The target was a bacterial NAD(P)-binding domain-containing protein.

Target sequence: MKLALIGATGGTGLQIIDQAIDRGHHVVAYCRRPDALTPRPGLTIVGGHLDDRDALAAALSGADAVLCTIGPKAGLAGMFGVTVMQDNLPLITSAMRDAHIDRLILLSAYGVGDTARTASPLARFAYKTLVASAYRDKEISETALAAAGLDVTRVLPVILDDGPLNPHATVRPMSTVRKVSGLPKVSRATVAAAILDAAESGATTGERLLVSAPGTISG

Starting minibinder sequence: SADVERFIAMIEEALDAVDELEARRAAGLPPPPDLEAEDDTEGWDLPELRRRLERAMRAAERLAR

Co-folded model of the target and the binder:
Amino acid sequence: MKLALIGATGGTGLQIIDQAIDRGHHVVAYCRRPDALTPRPGLTIVGGHLDDRDALAAALSGADAVLCTIGPKAGLAGMFGVTVMQDNLPLITSAMRDAHIDRLILLSAYGVGDTARTASPLARFAYKTLVASAYRDKEISETALAAAGLDVTRVLPVILDDGPLNPHATVRPMSTVRKVSGLPKVSRATVAAAILDAAESGATTGERLLVSAPGTISG
Amino acid sequence: SADVERFIAMIEEALDAVDELEARRAAGLPPPPDLEAEDDTEGWDLPELRRRLERAMRAAERLAR
């Protein structure tokens, strides 16, 4: 497949590039700092800003799907005043319309919107304390996304870490999840695999996919 | 429990990041660059953020006992 990636320089983005190329896909990475990526076969690096609508649409042109993994910086994500998704997701969807690409795989987060109802009391407290602004930003931008007329799968990981790919991780539609126990974590490598699996299949259009550790779900 | 210990570790990392931002502001330095984010931390109310994190730490420590 030809995959257009926005957020390529982040930890999940780097994992997507490696895994996509290993699966035989071609990746077009559109990023502000193209020199942060190492050139390799199967990777096209395009430098640009998201507000350059023509350049972004040109970079997306001919892609089978757009993968979006942008978000606030790690460590302080979501504390105050985060508008990264509200500011940039409309620019991405406008460029997708210009390029005639309907398929979007969007990295969201578990605990955004009504998914918080399935979280443990500890996890709800952690999200309110550590990521509330980022989660509000995602909720607002994703609610507005519903009107864009795109074929969207949202991937909702629990707390991210940099562990290895876990082939036994839980990947399930949120509609099948009654409760998620504790405060689980999942690796960026595992989330990248779930994003690529969603891109390779039309079966998850309109779905929100939880990505969590094994044995954390009731429902 | 491991979940509570994980939450405590996350709060500690956030407090360390607040310490770094406060130290950079005091030295007149810009915030550290972030390859993924467009957001600027200069408008953040760091004292309020610290108070929220310290309150959360006290609550988490009670759960750990």

All structures and binding outcomes here were computed predictions, and none was checked by experiment.

The pair D3I and A59F was worth a look, because it was predicted to impair binding severely. In the starting binder, D3 in helix 1 lay against target G182 and L183 and hydrogen-bonded to the L183 backbone, while A59 in helix 3 met target F125. The variant could not be placed reliably on the target. An isoleucine side chain cannot hydrogen-bond, and phenylalanine may have crowded F125, but the effects were not separated.

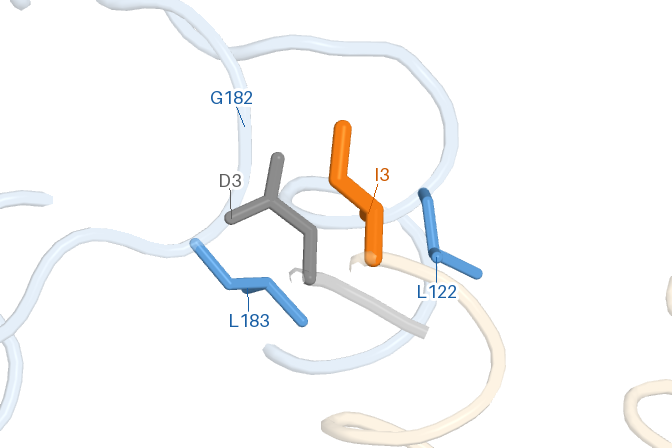
D3I beside target L122, G182 and L183, with the old side chain in gray, the new one in orange and target residues in blue. These views use one predicted model apiece and draw its polar contacts as dashes; a bond that most other predictions lack is treated as absent in the text.

The F7W and R52E variant was expected to lose much of its affinity. Binder F7, in helix 1, had sat among target L122, F125, A126, L130 and L183, whereas R52 in helix 3 only grazed target M79, F80 and T129. No dependable complex emerged. Tryptophan was plausibly too large for that hydrophobic pocket, although the charge reversal could also have contributed.

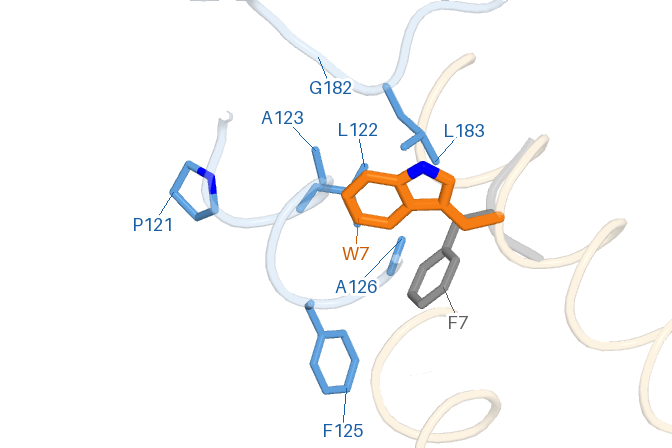
F7W, with the variant laid onto the earlier design's pose, among target residues including L122, F125, A126 and L183.

Applied to the starting binder, A14S with D45M was predicted to be detrimental. Binder A14 in helix 1 had lightly touched target G75 and L76, and loop residue D45 had just reached target F80. The variant's position on the target was uncertain, and such faint contacts did not explain the loss.

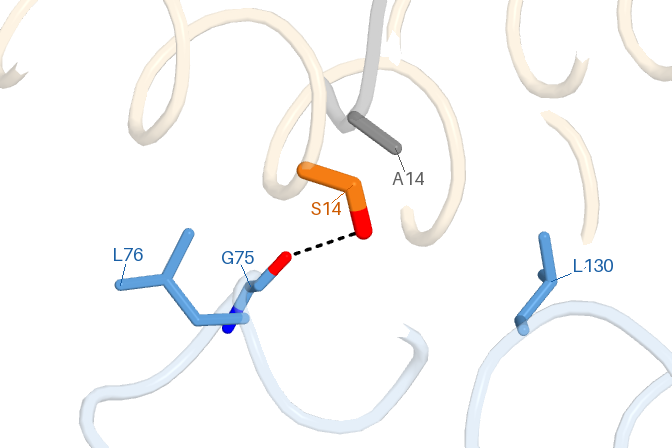
A14S near target G75, L76 and L130.

R6F with R52M merited a look, as it weakened modelled binding. Binder R6, in helix 1, had hydrogen-bonded to the backbone of target L183 and rested against target K185 despite their like charges. Phenylalanine would remove both the repulsion and the bond, while R52M altered a marginal contact. Without a reliable bound structure, the cause remained open.

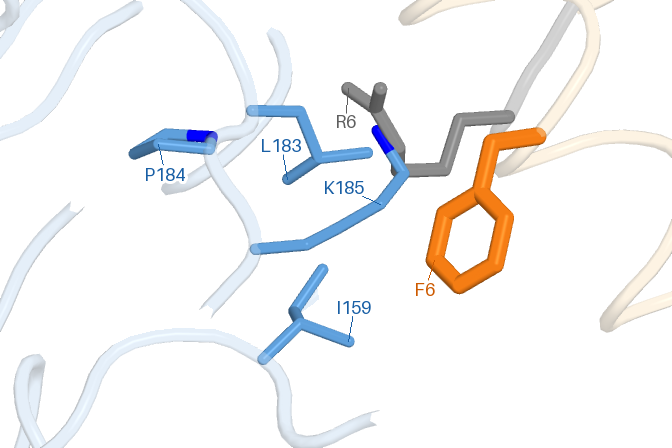
R6F alongside target I159, L183, P184 and K185.

The D3N and R6M variant was predicted to lose affinity sharply, and no convincing binding arrangement was found. Both original binder residues had hydrogen-bonded to the backbone of target L183, so changing them together may have loosened the start of helix 1 from the target. The starting design remained the running best.

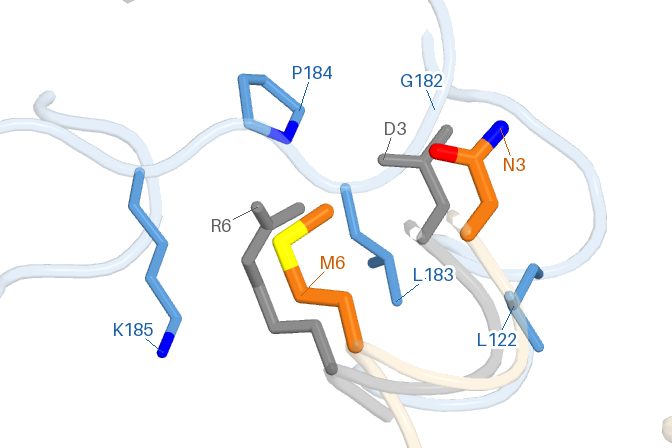
D3N and R6M with target L122 and the stretch from G182 to K185.

Together, V18L and A37W were predicted to be beneficial for binding. In helix 1, binder V18 had scarcely reached target L76, and the longer leucine packed against it. In helix 2, binder A37 had touched target P72, whereas tryptophan lay against target V84. Binder E38 also gained a salt bridge to target R33, and binder L21 lost contact with L76. Greater hydrophobic burial was a likely reason, though neither substitution was tested alone. Both were carried forward.

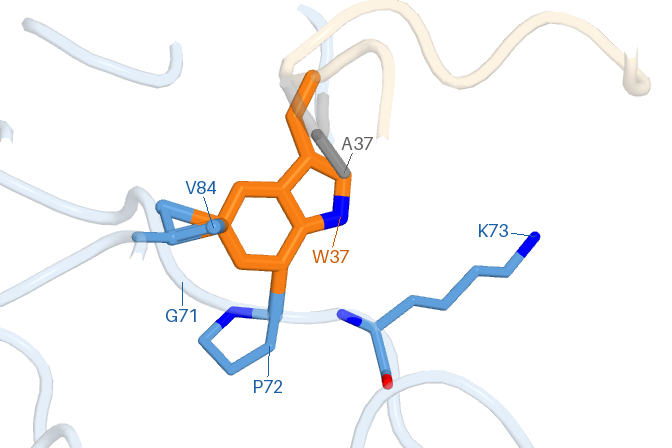
A37W near target G71, P72, K73 and V84.

L35E with E36D was of interest because it left predicted binding about where it was. In helix 2, binder L35 had packed against target T9 and A36, while glutamate only brushed target T9 and R33. Binder position 36 kept its hydrogen bond to T9 with the shorter acid. The lost packing apparently cost little or was offset, and the running best stood.

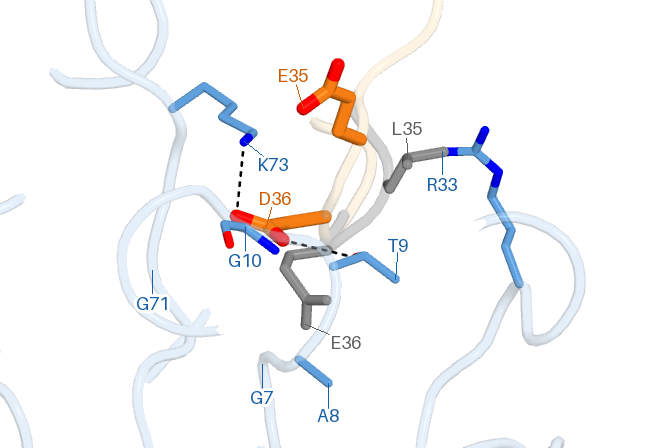
E36D and L35E with target residues including T9, R33 and K73.

The L18M and L35Q variant was computed to lose affinity. Binder M18 still met target L76, as leucine had, but Q35 exchanged packing on target T9 and A36 for glancing contact with T9 and R33. A backbone hydrogen bond from binder D34 to target R33 also disappeared. Because the previous variant had tolerated a similar loss of packing, that bond or the more flexible methionine may have mattered more.

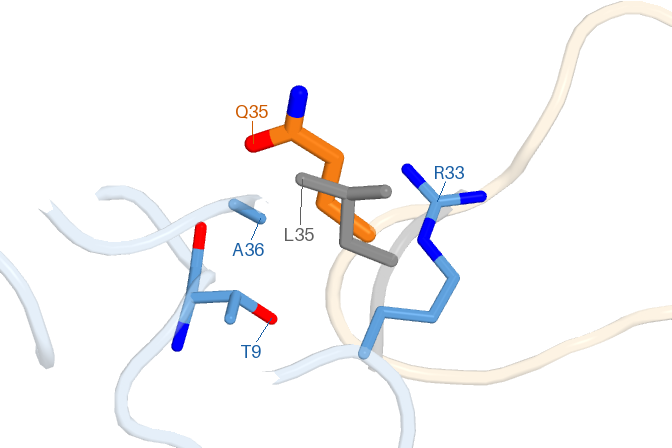
L35Q beside target T9, R33 and A36.

Applied alone, D39V was predicted to benefit binding. Binder loop residue D39 had only skimmed target A77 and V84 in the running best. Valine made no consistent contact, and the backbone bond from binder D34 to target R33 was lost here too, which argued against that bond being essential. The contacts did not explain the gain, though removing a charge near nonpolar residues may have helped. D39V joined the running best.

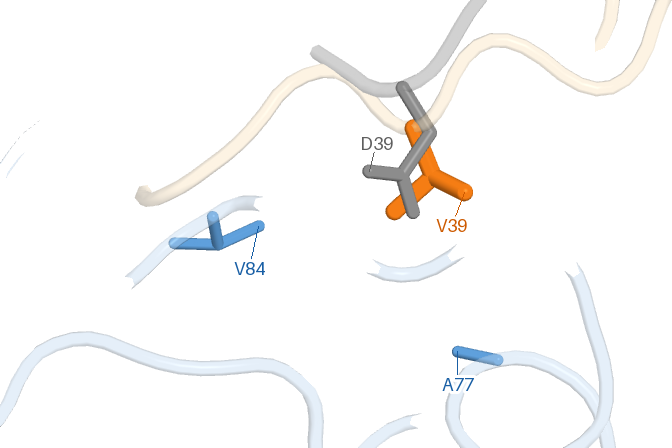
D39V near target A77 and V84.

W37Q with E38Y deserved a look, because it improved modelled binding. Binder W37 had by now lain against target L50, I70, G71, V84 and N88, and E38 had formed a salt bridge with target R32. Afterwards Q37 had no stable partner, while Y38 packed against target G71, P72 and V84 and hydrogen-bonded to the G71 backbone. Binder L35 gained contact with target L76 and A77, and binder V39 with target V82. Tyrosine seemed to take over the aromatic role as helix 2 resettled. Both substitutions were kept.

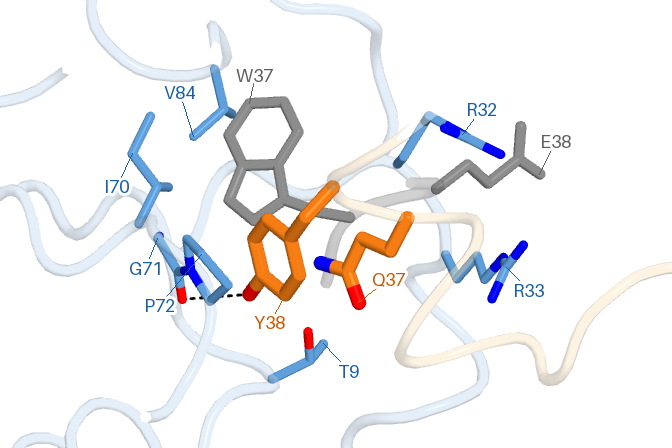
W37Q and E38Y amid target residues including R32, G71, P72 and V84.

The D3M and A14L variant was expected to lose a great deal of affinity and had no trustworthy placement. Methionine could not supply the polar side chain of binder D3, which had bonded to the target L183 backbone. Binder A14 had sat directly against target G75, where leucine probably lacked room. Either change could have been responsible.

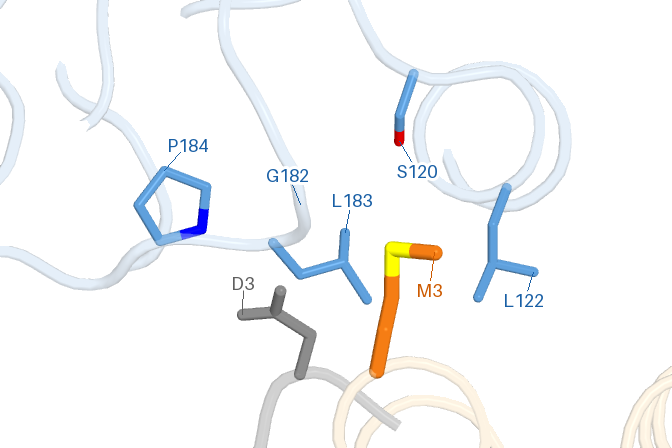
D3M with target S120, L122, G182, L183 and P184.

In the running best, F7Y with A56E was predicted to be strongly detrimental. Binder F7 had filled its hydrophobic pocket, now including target T129, and binder A56 in helix 3 had also touched T129. The variant could not be modelled confidently in complex. Burying a hydroxyl or a carboxylate without good partners is costly, which may have accounted for the drop.

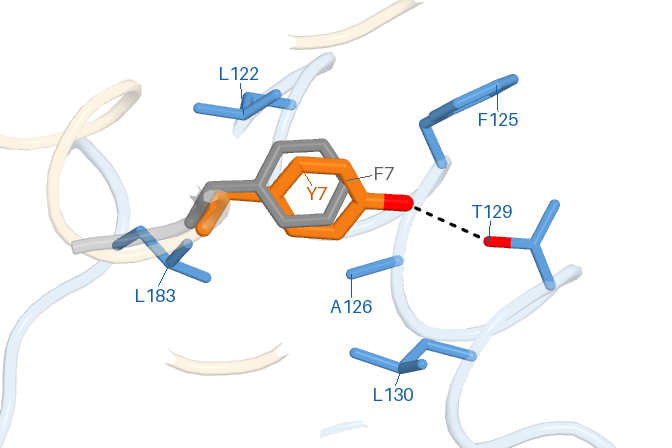
F7Y among target L122, F125, A126, T129, L130 and L183.

R6M with A14S was worth noting, because it hardly moved predicted binding. Binder M6 gave up arginine's hydrogen bond to target L183 and its repulsion from K185, and packed against both residues. Binder S14 traded alanine's contact with target G75 for packing on target L76 and a bond to its backbone. Binder V4, Y38 and R52 gained contacts with target L122, I70 and M79 respectively, while Y38 lost its bond to G71. This tolerance suggested that D3N and D45M had driven the earlier losses, although the background differed. Neither substitution was retained.

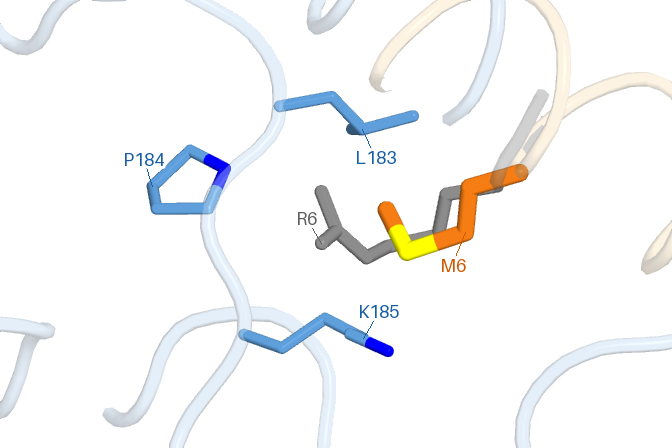
R6M beside target L183, P184 and K185.

The E13W and L49Y variant was computed to lose affinity heavily. Binder position 13, in helix 1, made no lasting contact before or after. In helix 3, L49 had rested on target F80, whereas tyrosine met target M79 and bonded to the target G75 backbone. Binder F7, L35 and V39 lost contact with target T129, A77 and V82 respectively. The larger ring may have shifted the binder, though E13W could not be excluded.

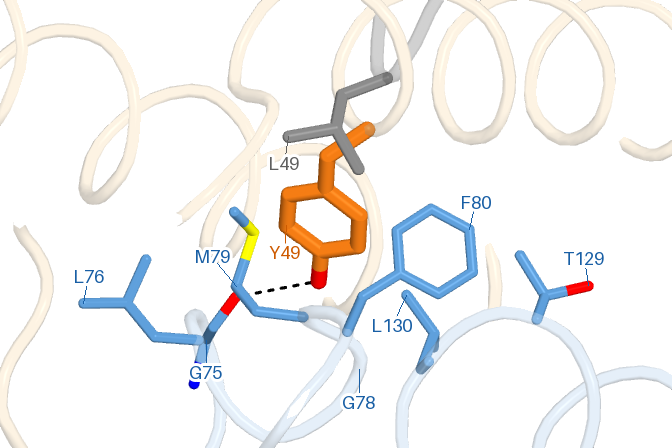
L49Y near target residues including G75, M79 and F80.

On its own, I11P was predicted to be highly detrimental to binding. Binder I11 had made only slight contact with target L130, yet the variant gave no credible complex. Proline lacks a backbone amide hydrogen and probably disrupted helix 1, which carried much of the interface.

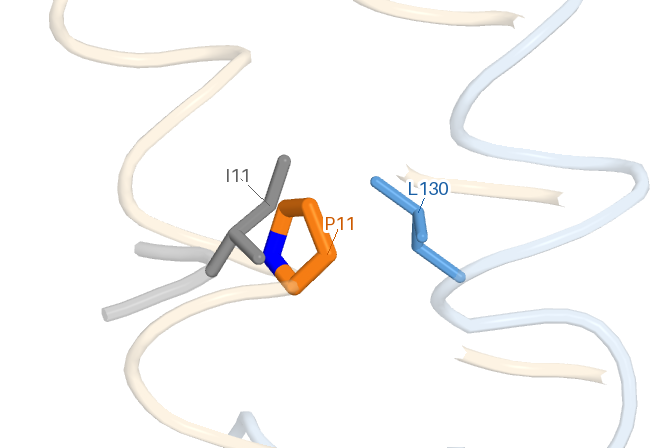
I11P next to target L130.

The best design overall carried V18L, A37Q, E38Y and D39V relative to the start. It was predicted to bind far better, with a confidently modelled interface.

Final sequence: SADVERFIAMIEEALDALDELEARRAAGLPPPPDLEQYVDTEGWDLPELRRRLERAMRAAERLAR

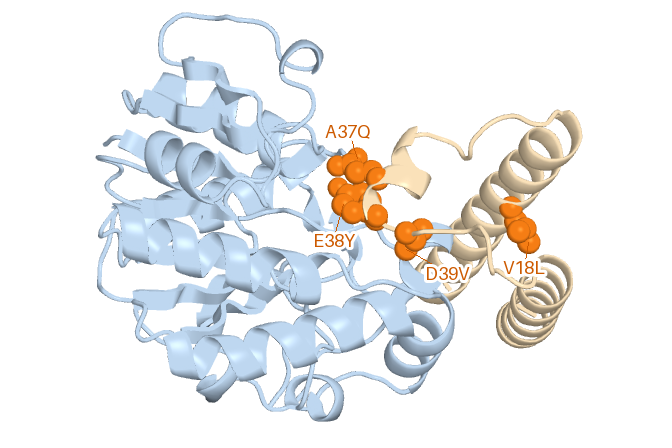
The whole final complex, with the target in pale blue, the binder in pale orange and side chains that differ from the start as orange spheres.

Overall, the predictions favored a largely hydrophobic binder face supported by hydrogen bonds to the target backbone. On helix 1, that meant aspartate at position 3 by target L183, phenylalanine at 7 in the pocket around target F125, a small residue at 14 and leucine at 18 against target L76. Position 6 accepted arginine or, alongside A14S, methionine. The favored helix 2 and loop placed L35 on target L76 and A77, Y38 by target G71, P72 and V84, and valine rather than aspartate at 39. Binder M10 covered target L130 and I159, W44, L49 and L53 covered the patch around target M79 and F80, and the small A56 and A59 faced target T129 and F125.

The predictions disfavored proline within helix 1. With less certainty, since the substitutions came in pairs, they also disfavored replacing binder D3, making position 7 larger or more polar, adding bulk at 14, 49 or 59, and placing a negative charge at 56.